Tracing side-chain replacements in an antibody against an AsnC family protein

The starting design was an antibody Fv that sat against an archaeal AsnC family protein, with VH covering a loop and the neighbouring strand and VL lying mainly along a helix. All structures and outcomes here were computed, so each change in binding is a prediction and not a measurement.

Target sequence: MVYAYVLITVSIGKIKEVIEAVKKIDGVIEADVITGPYDAIAKIKANDLGELTKTVIQQIHYIEGVIDTTTAIVISV

Starting design: VH: QITLKESGPTLVKPTQTLTLTCTVSGFSLGDHIVHWIRQPPGKALEWLGVILHRGITDYNAAFMSRLTITKDNSKNQVVLTMNNMDPVDTATYYCARPGAGQIALAYWGQGTLVTVSS VL: DIQMTQSPSSLSASVGDRVTITCKASQDIKKRLAWYQQKPGKAPKLLIYDADSRATGVPDRFSGSGYGTDFTFTISSLQPEDIATYFCQQYYITPFTFGQGTKLEIK

This is the structural model for those sequences.
């Protein structure tokens, strides 16, 4: 099981639609609207990194209103 | 009112390069993504690719070697270029955009029929 | 690539009938499925997205259901203006792929 956080930049006026669409994606554990340089953050999971990128992350990118994403993979220390 | 309109040649000879322009209005290309889809006569729709807000593209691997999608946000134009056209590429070509907060394609252009023949 | 198989290929029904069309994905696509209506010479029109959500302005007689690989599109009471080809599309993994279509006619 691979976990990641995705920081999301959203078009002006689209945050409600985008956050609701992100929450509906299988593999999204939680998503929140946030302050600062990003408009939303999502915690995501998949069985492996390939699945994470091809299914969960790609689906976020293709939501109308999503401008950009930055992904941080969770690692063990 | 959100509109998309495809324009370009209706007849192309084999081996020539097709260039189609999708002109949009009612939204900013800097904030939205645009897909290209085609439909051969009497056949299923085929997804060609997408161009994202920042100009990053994703292409269907079946067409990737001869397909380029570009855009000019200031002109409200998305351009499809397809090299080495063949009669099997005869189709109606559409540009389309998702609905707000969706991946599914809510807004479509009227389409333009491109015939590839001698 | 994910193959989308529709059934039936064509269908003839009377006004007022319940119409059901199915779409099967070659692998699990979760709920990432849309249904479109296309009339001759026209662009596709989005009816249903995420398997079961109606697009804006779409009449209540149109509905969808399903999850995973098996999906159903229903017209609860067929109207004369519903003559069209209907097709599904998956958007779970690129390339996005479409069903071959179901041609619906009125008896």
């Amino acid at each position: 099981m691979v976990y990641a956080y995705v920081l999301i930049t959203v078009s002006i006026g689209k945050i409600k639609e985008v956050i609701e669409a992100v929450k509906k994606i299988d593999g999204v554990i939680e998503a929140d609207v946030i302050t600062g340089p990003y408009d939303a953050i999502a915690k995501i999971k998949a069985n492996d990194l390939g699945e994470l990128t091809k299914t969960v992350i790609q689906q976020i990118h293709y939501i109308e209103g999503v401008i950009d994403t930055t992904t941080a993979i969770v690692i063990s220390v | 009112q959100i509109t998309l309109k495809e324009s370009g040649p209706t007849l192309v000879k084999p081996t020539q390069t097709l260039t189609l322009t999708c002109t949009v209005s009612g939204f900013s290309l800097g904030d939205h993504i645009v897909h290209w889809i085609r439909q051969p006569p009497g056949k299923a729709l085929e997804w060609l690719g997408v161009i994202l807000h920042r100009g990053i593209t994703d292409y269907n691997a079946a067409f990737m070697s001869r397909l380029t999608i570009t855009k000019d946000n200031s002109k409200n134009q998305v351009v499809l270029t397809m090299n080495n056209m063949d009669p099997v590429d005869t189709a109606t070509y559409y540009c389309a955009r998702p609905g707000a907060g969706q991946i599914a394609l809510a807004y479509w252009g009227q389409g333009t029929l491109v015939t590839v023949s001698s | 690539d994910i193959q989308m198989t529709q059934s039936p290929s064509s269908l003839s029904a009377s006004v007022g009938d319940r119409v059901t069309i199915t779409c099967k994905a070659s692998q699990d696509i979760k709920k990432r499925l849309a249904w479109y209506q296309q009339k001759p010479g026209k662009a596709p029109k989005l009816l249903i997205y995420d398997a079961d959500s109606r697009a804006t302005g779409v009449p209540d007689r149109f509905s969808g259901s399903g999850y995973g690989t098996d999906f159903t599109f229903t017209i609860s009471s067929l109207q004369p203006e519903d003559i069209a080809t209907y097709f599904c599309q998956q958007y779970y993994i690129t390339p996005f792929t479409f069903g071959q279509g179901t041609k619906l006619e009125i008896k």

Numbering is sequential along each chain. Antibody residues are labelled VH or VL, and unlabelled residues belong to the target.

The interface centred on Tyr62 and Glu64. Tyr62 was surrounded by VH Ile33, VH Val50, VH Leu52, VH Ile103, VL Thr94 and VL Phe96, while Glu64 met polar side chains and backbone groups from CDR-H1 and CDR-H3. Each mutant was compared with the parent sequence, meaning the best design up to that point.

The first mutant combined VH I33T, VH R97S and VL K30D. VH Ile33 had rested on Tyr62, VH Arg97 had formed a salt bridge with Glu64, and VL Lys30 had touched Asp26. The mutant ranked worse. VH Thr33 gained a hydrogen bond to Glu64 but left Tyr62, the salt bridge vanished, and VL Asp30 put a like charge beside Asp26. The losses probably outweighed the gains, though no single replacement could be blamed.

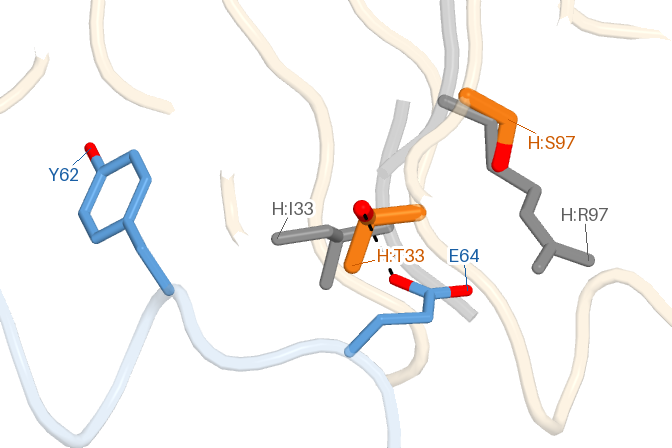
VH I33T and VH R97S are shown near Tyr62 and Glu64, with old side chains gray, new ones orange and target residues blue. In every panel, a dashed line is a polar contact in that particular model; the discussion ignores those that don't recur across predictions.

VH A100V changed a CDR-H3 alanine that only grazed Lys14, Glu17 and Glu64. It was predicted to be beneficial and entered the parent sequence. Valine lay against Lys14 and Glu17, and VH His35 now touched Tyr62. Charged side chains have nonpolar stems, which the larger valine probably reached more easily.

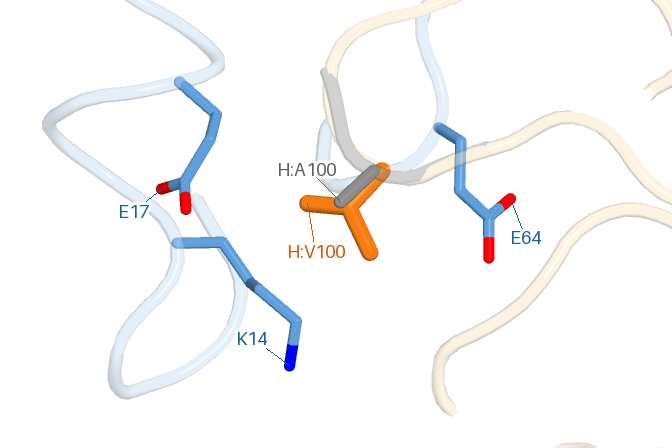
VH A100V is shown with Lys14, Glu17 and Glu64.

Next came VH H32Y, VH I103G and VL F96H. VH His32 had hydrogen-bonded to Glu64, VH Ile103 had lain across Gln59, Tyr62 and Ile63, and VL Phe96 had touched Tyr62. This mutant came out far behind in the prediction. It could not be placed reliably on the target, so its contacts were unknown. Disturbing the partners of both central residues at once was a plausible cause.

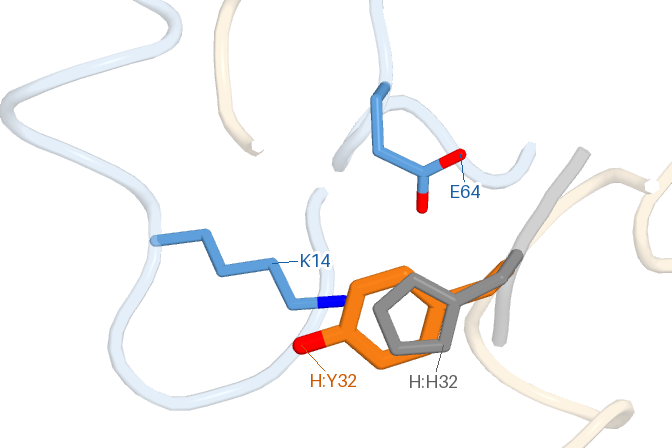
VH H32Y is shown with Lys14 and Glu64.

VH I33N alone replaced the isoleucine whose side chain touched Tyr62 and whose backbone bonded to Glu64. The modelled interface deteriorated. The backbone bond survived, but neither VH Asn33 nor VH His35 packed against Tyr62. The likely cost was nonpolar cover lost from the ring with nothing supplied in return.

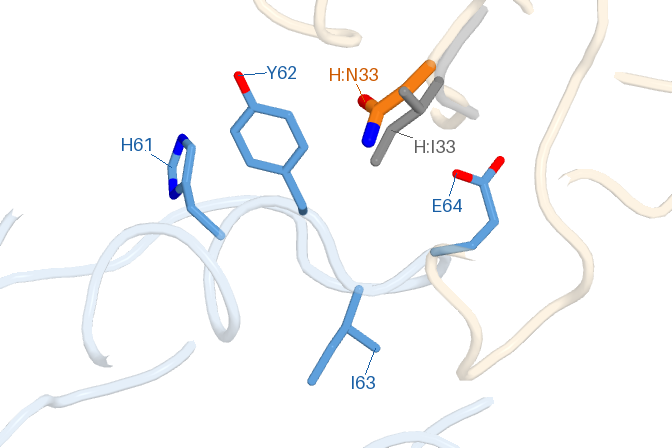
VH I33N is shown with His61, Tyr62, Ile63 and Glu64.

VL K31D and VL F96W changed a lysine with no lasting target contact and the phenylalanine beside Tyr62. The pair ranked better, and both were kept. VL Trp96 stayed against Tyr62, VL Asp31 just brushed Lys24, and VL Asp50 gained a salt bridge to Lys24, although some contacts with Gln59 were lost. A broader ring or a more negative surface near Lys24 could have explained the gain.

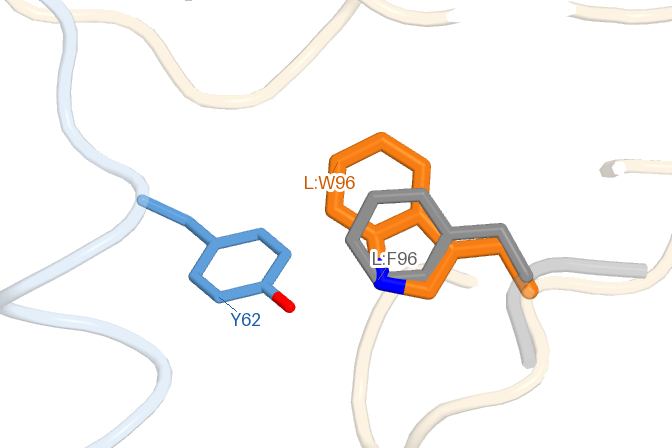
VL F96W is shown with Tyr62.

The following mutant carried VH L29V, VL D31Y and the reversion VL W96F. VH Leu29 had no regular target partner, VL Asp31 had skimmed Lys24, and VL Trp96 had rested on Tyr62. The set was predicted to weaken binding. Yet VL Tyr31 bonded to the backbone of Lys24 and Ile25, and VL Phe96 still touched Tyr62, so the contacts did not readily explain the result.

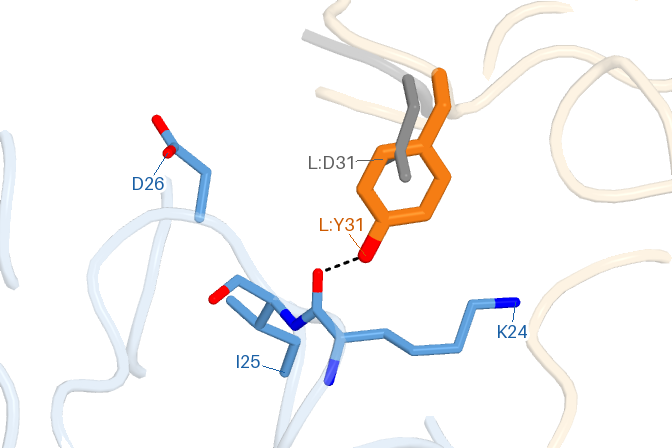
VL D31Y is shown with Lys24, Ile25 and Asp26.

VH H53R was then paired with VH Q102L. VH His53 had bonded to the backbone of Val66 and Ile67, and VH Gln102 had met Glu64 backbone to backbone. The mutant ranked worse. Arginine kept the histidine's bonds and also reached the His61 backbone, while leucine preserved the link to Glu64. Nothing in these contacts accounted for the decline.

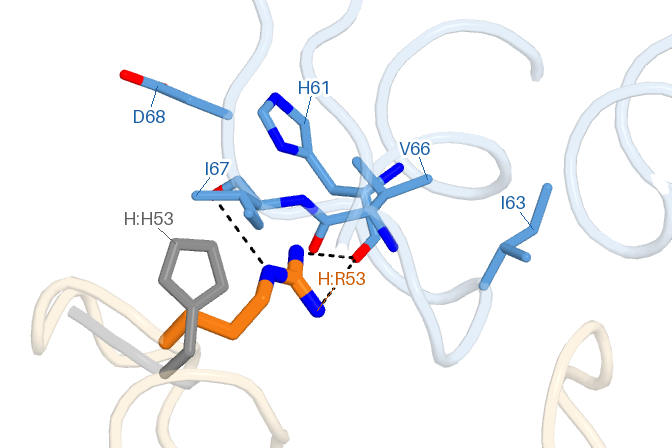
VH H53R is shown with His61, Ile63, Val66, Ile67 and Asp68.

Another pairing, VH I33N with VH H53R, altered the isoleucine on Tyr62 and the histidine beside Val66 and Ile67. It came out behind in the prediction. Arginine held the backbone bonds, but VH Asn33 left Tyr62 and VH Arg97 no longer packed against Glu64. Uncompensated loss of packing again seemed likely.

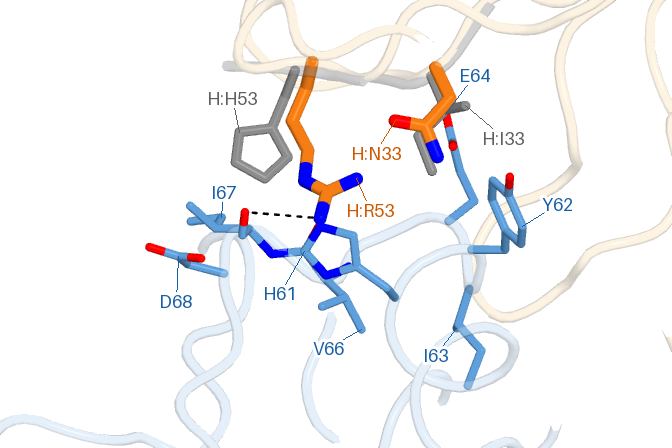
VH H53R and VH I33N are shown with target residues including Tyr62, Glu64, Val66 and Ile67.

VH I33N was also combined with VH Q102L. Both old residues had bonded to Glu64 through their backbones, and the isoleucine had touched Tyr62. The combination was predicted to be deleterious. The backbone bonds persisted, but packing was lost between VH position 33 and Tyr62 and between VH Arg97 and Glu64, and leucine apparently did not make up for it.

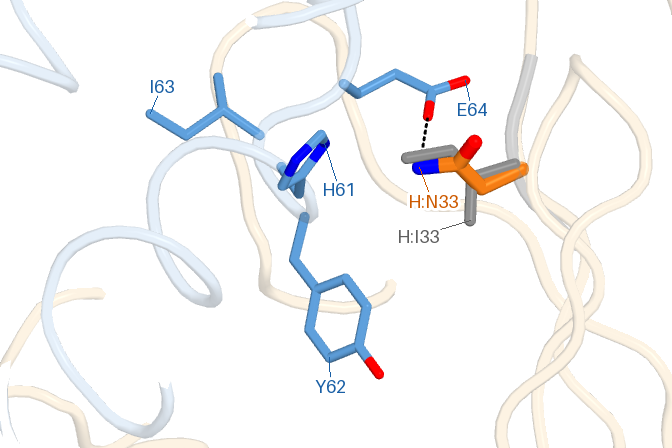
VH I33N is shown beside the stretch from His61 to Glu64.

The next mutant joined VH I33N to VH L52F and VH L105F. VH Ile33 had leaned on Tyr62, VH Leu52 by now only skimmed His61, and VH Leu105 had no consistent target contact. The modelled interface improved, and all three passed into the parent sequence. VH Phe52 covered His61 and Tyr62, VH Asn33 added a hydrogen bond to Glu64, and VL Thr94 engaged Gln58 more fully. Phenylalanine may have supplied the cover that asparagine lacked, though an indirect effect of VH Phe105, still without a target partner, could not be excluded.

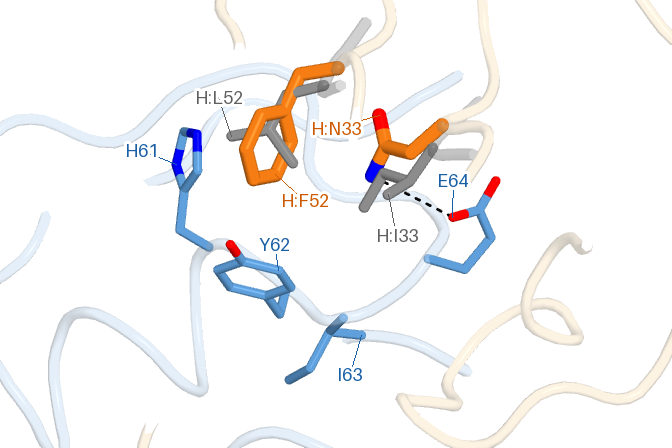
VH I33N and VH L52F are shown with His61, Tyr62, Ile63 and Glu64.

VH V50W and VL W96V swapped a small and a large side chain, both of which had touched Tyr62. The mutant ranked far worse. VH Trp50 contacted His61 and Tyr62, but VL Val96 and VH Phe52 lost Tyr62, and VH Asn33 lost its side-chain bond to Glu64. Bulk apparently could not be moved freely from one side of this pocket to the other.

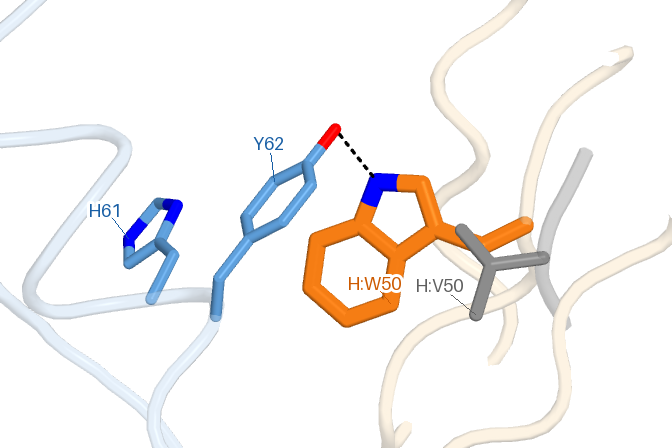
VH V50W is shown with His61 and Tyr62.

VH H32Q and VL T94N followed. VH His32 had hydrogen-bonded to Glu64, while VL Thr94 had bonded to Gln58 and touched Tyr62. Together they were predicted to weaken binding greatly. Glutamine touched Glu64 without the bond, and asparagine scarcely reached Gln58 or Tyr62. Polarity alone was probably insufficient, since hydrogen bonds depend on reach and direction.

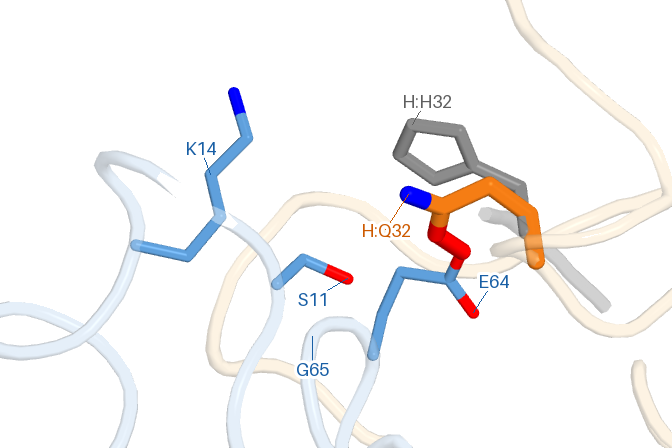
VH H32Q is shown with Ser11, Lys14, Glu64 and Gly65.

VH V50Y, on its own, enlarged the valine lying against Tyr62. The modelled interface deteriorated. The new tyrosine touched Tyr62, but VH Phe52 traded that ring for Ile67. As with tryptophan here, a large side chain seemed to displace a useful neighbour.

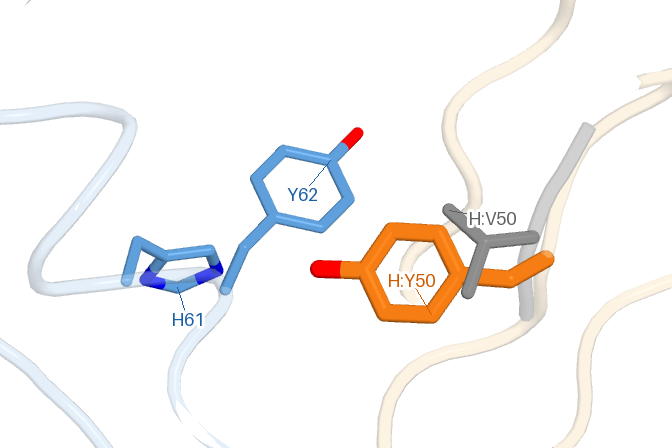
VH V50Y is shown with His61 and Tyr62.

VL K30D reversed the charge of a lysine that formed a salt bridge with Asp26. It was predicted to be roughly neutral, and the parent sequence kept lysine. Aspartate remained against Asp26 despite their like charges, suggesting that this salt bridge contributed little, perhaps because water screened it.

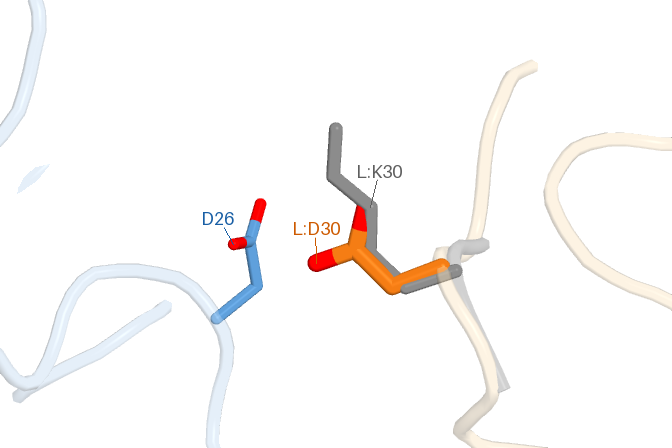
VL K30D is shown with Asp26.

VH H53R and VH Q102L were tried together again on the current parent sequence, where VH His53 touched Ile67 and bonded to its backbone, and VH Gln102 shared a backbone bond with Glu64. The mutant came out ahead in the prediction, and both replacements were kept. VH Arg53 stayed on Ile67 and now hydrogen-bonded to Ser11, VH Leu102 retained the backbone bond, and VH Asn33 settled against Glu64. The same pair had ranked worse earlier, so the intervening replacements, perhaps the adjacent VH Phe52, seemed to have changed what it could do.

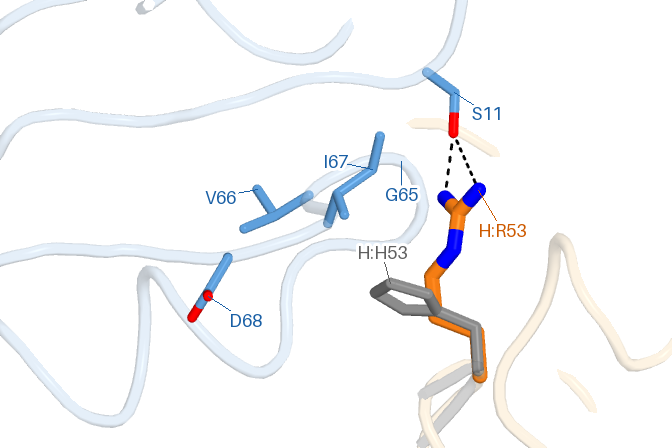
VH H53R is shown with Ser11, Gly65, Val66, Ile67 and Asp68.

That mutant was the best design overall, ranking far better than the start with a confidently predicted interface. It carried I33N, L52F, H53R, A100V, Q102L and L105F in VH, and K31D and F96W in VL.

Final design: VH: QITLKESGPTLVKPTQTLTLTCTVSGFSLGDHNVHWIRQPPGKALEWLGVIFRRGITDYNAAFMSRLTITKDNSKNQVVLTMNNMDPVDTATYYCARPGVGLIAFAYWGQGTLVTVSS VL: DIQMTQSPSSLSASVGDRVTITCKASQDIKDRLAWYQQKPGKAPKLLIYDADSRATGVPDRFSGSGYGTDFTFTISSLQPEDIATYFCQQYYITPWTFGQGTKLEIK

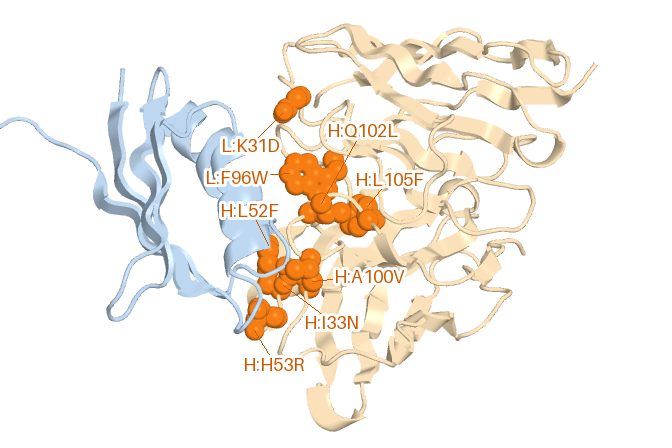
The whole final complex is shown with the target pale blue, the antibody pale orange and side chains differing from the start as orange spheres.

The predictions favored a binder that enclosed Tyr62 without crowding it, using aromatics at VH 52 and VL 96, a small valine at VH 50 and isoleucine at VH 103. Around Glu64 they favored VH His32 and backbone bonds from VH 33, VH 101 and VH 102, with VH Asn33 ranking better only in the company of VH Phe52 and VH Phe105. Valine at VH 100, against Lys14 and Glu17, was the only gain traced to a single replacement. The preferred design also kept VL Thr94 on Gln58, offered acidic residues near Lys24 and reached Ser11 with VH Arg53. The changes to avoid, as modelled, were large rings at VH 50, removing nonpolar cover from Tyr62 without compensation, and jointly disturbing the hydrogen bonds to Glu64 and Gln58.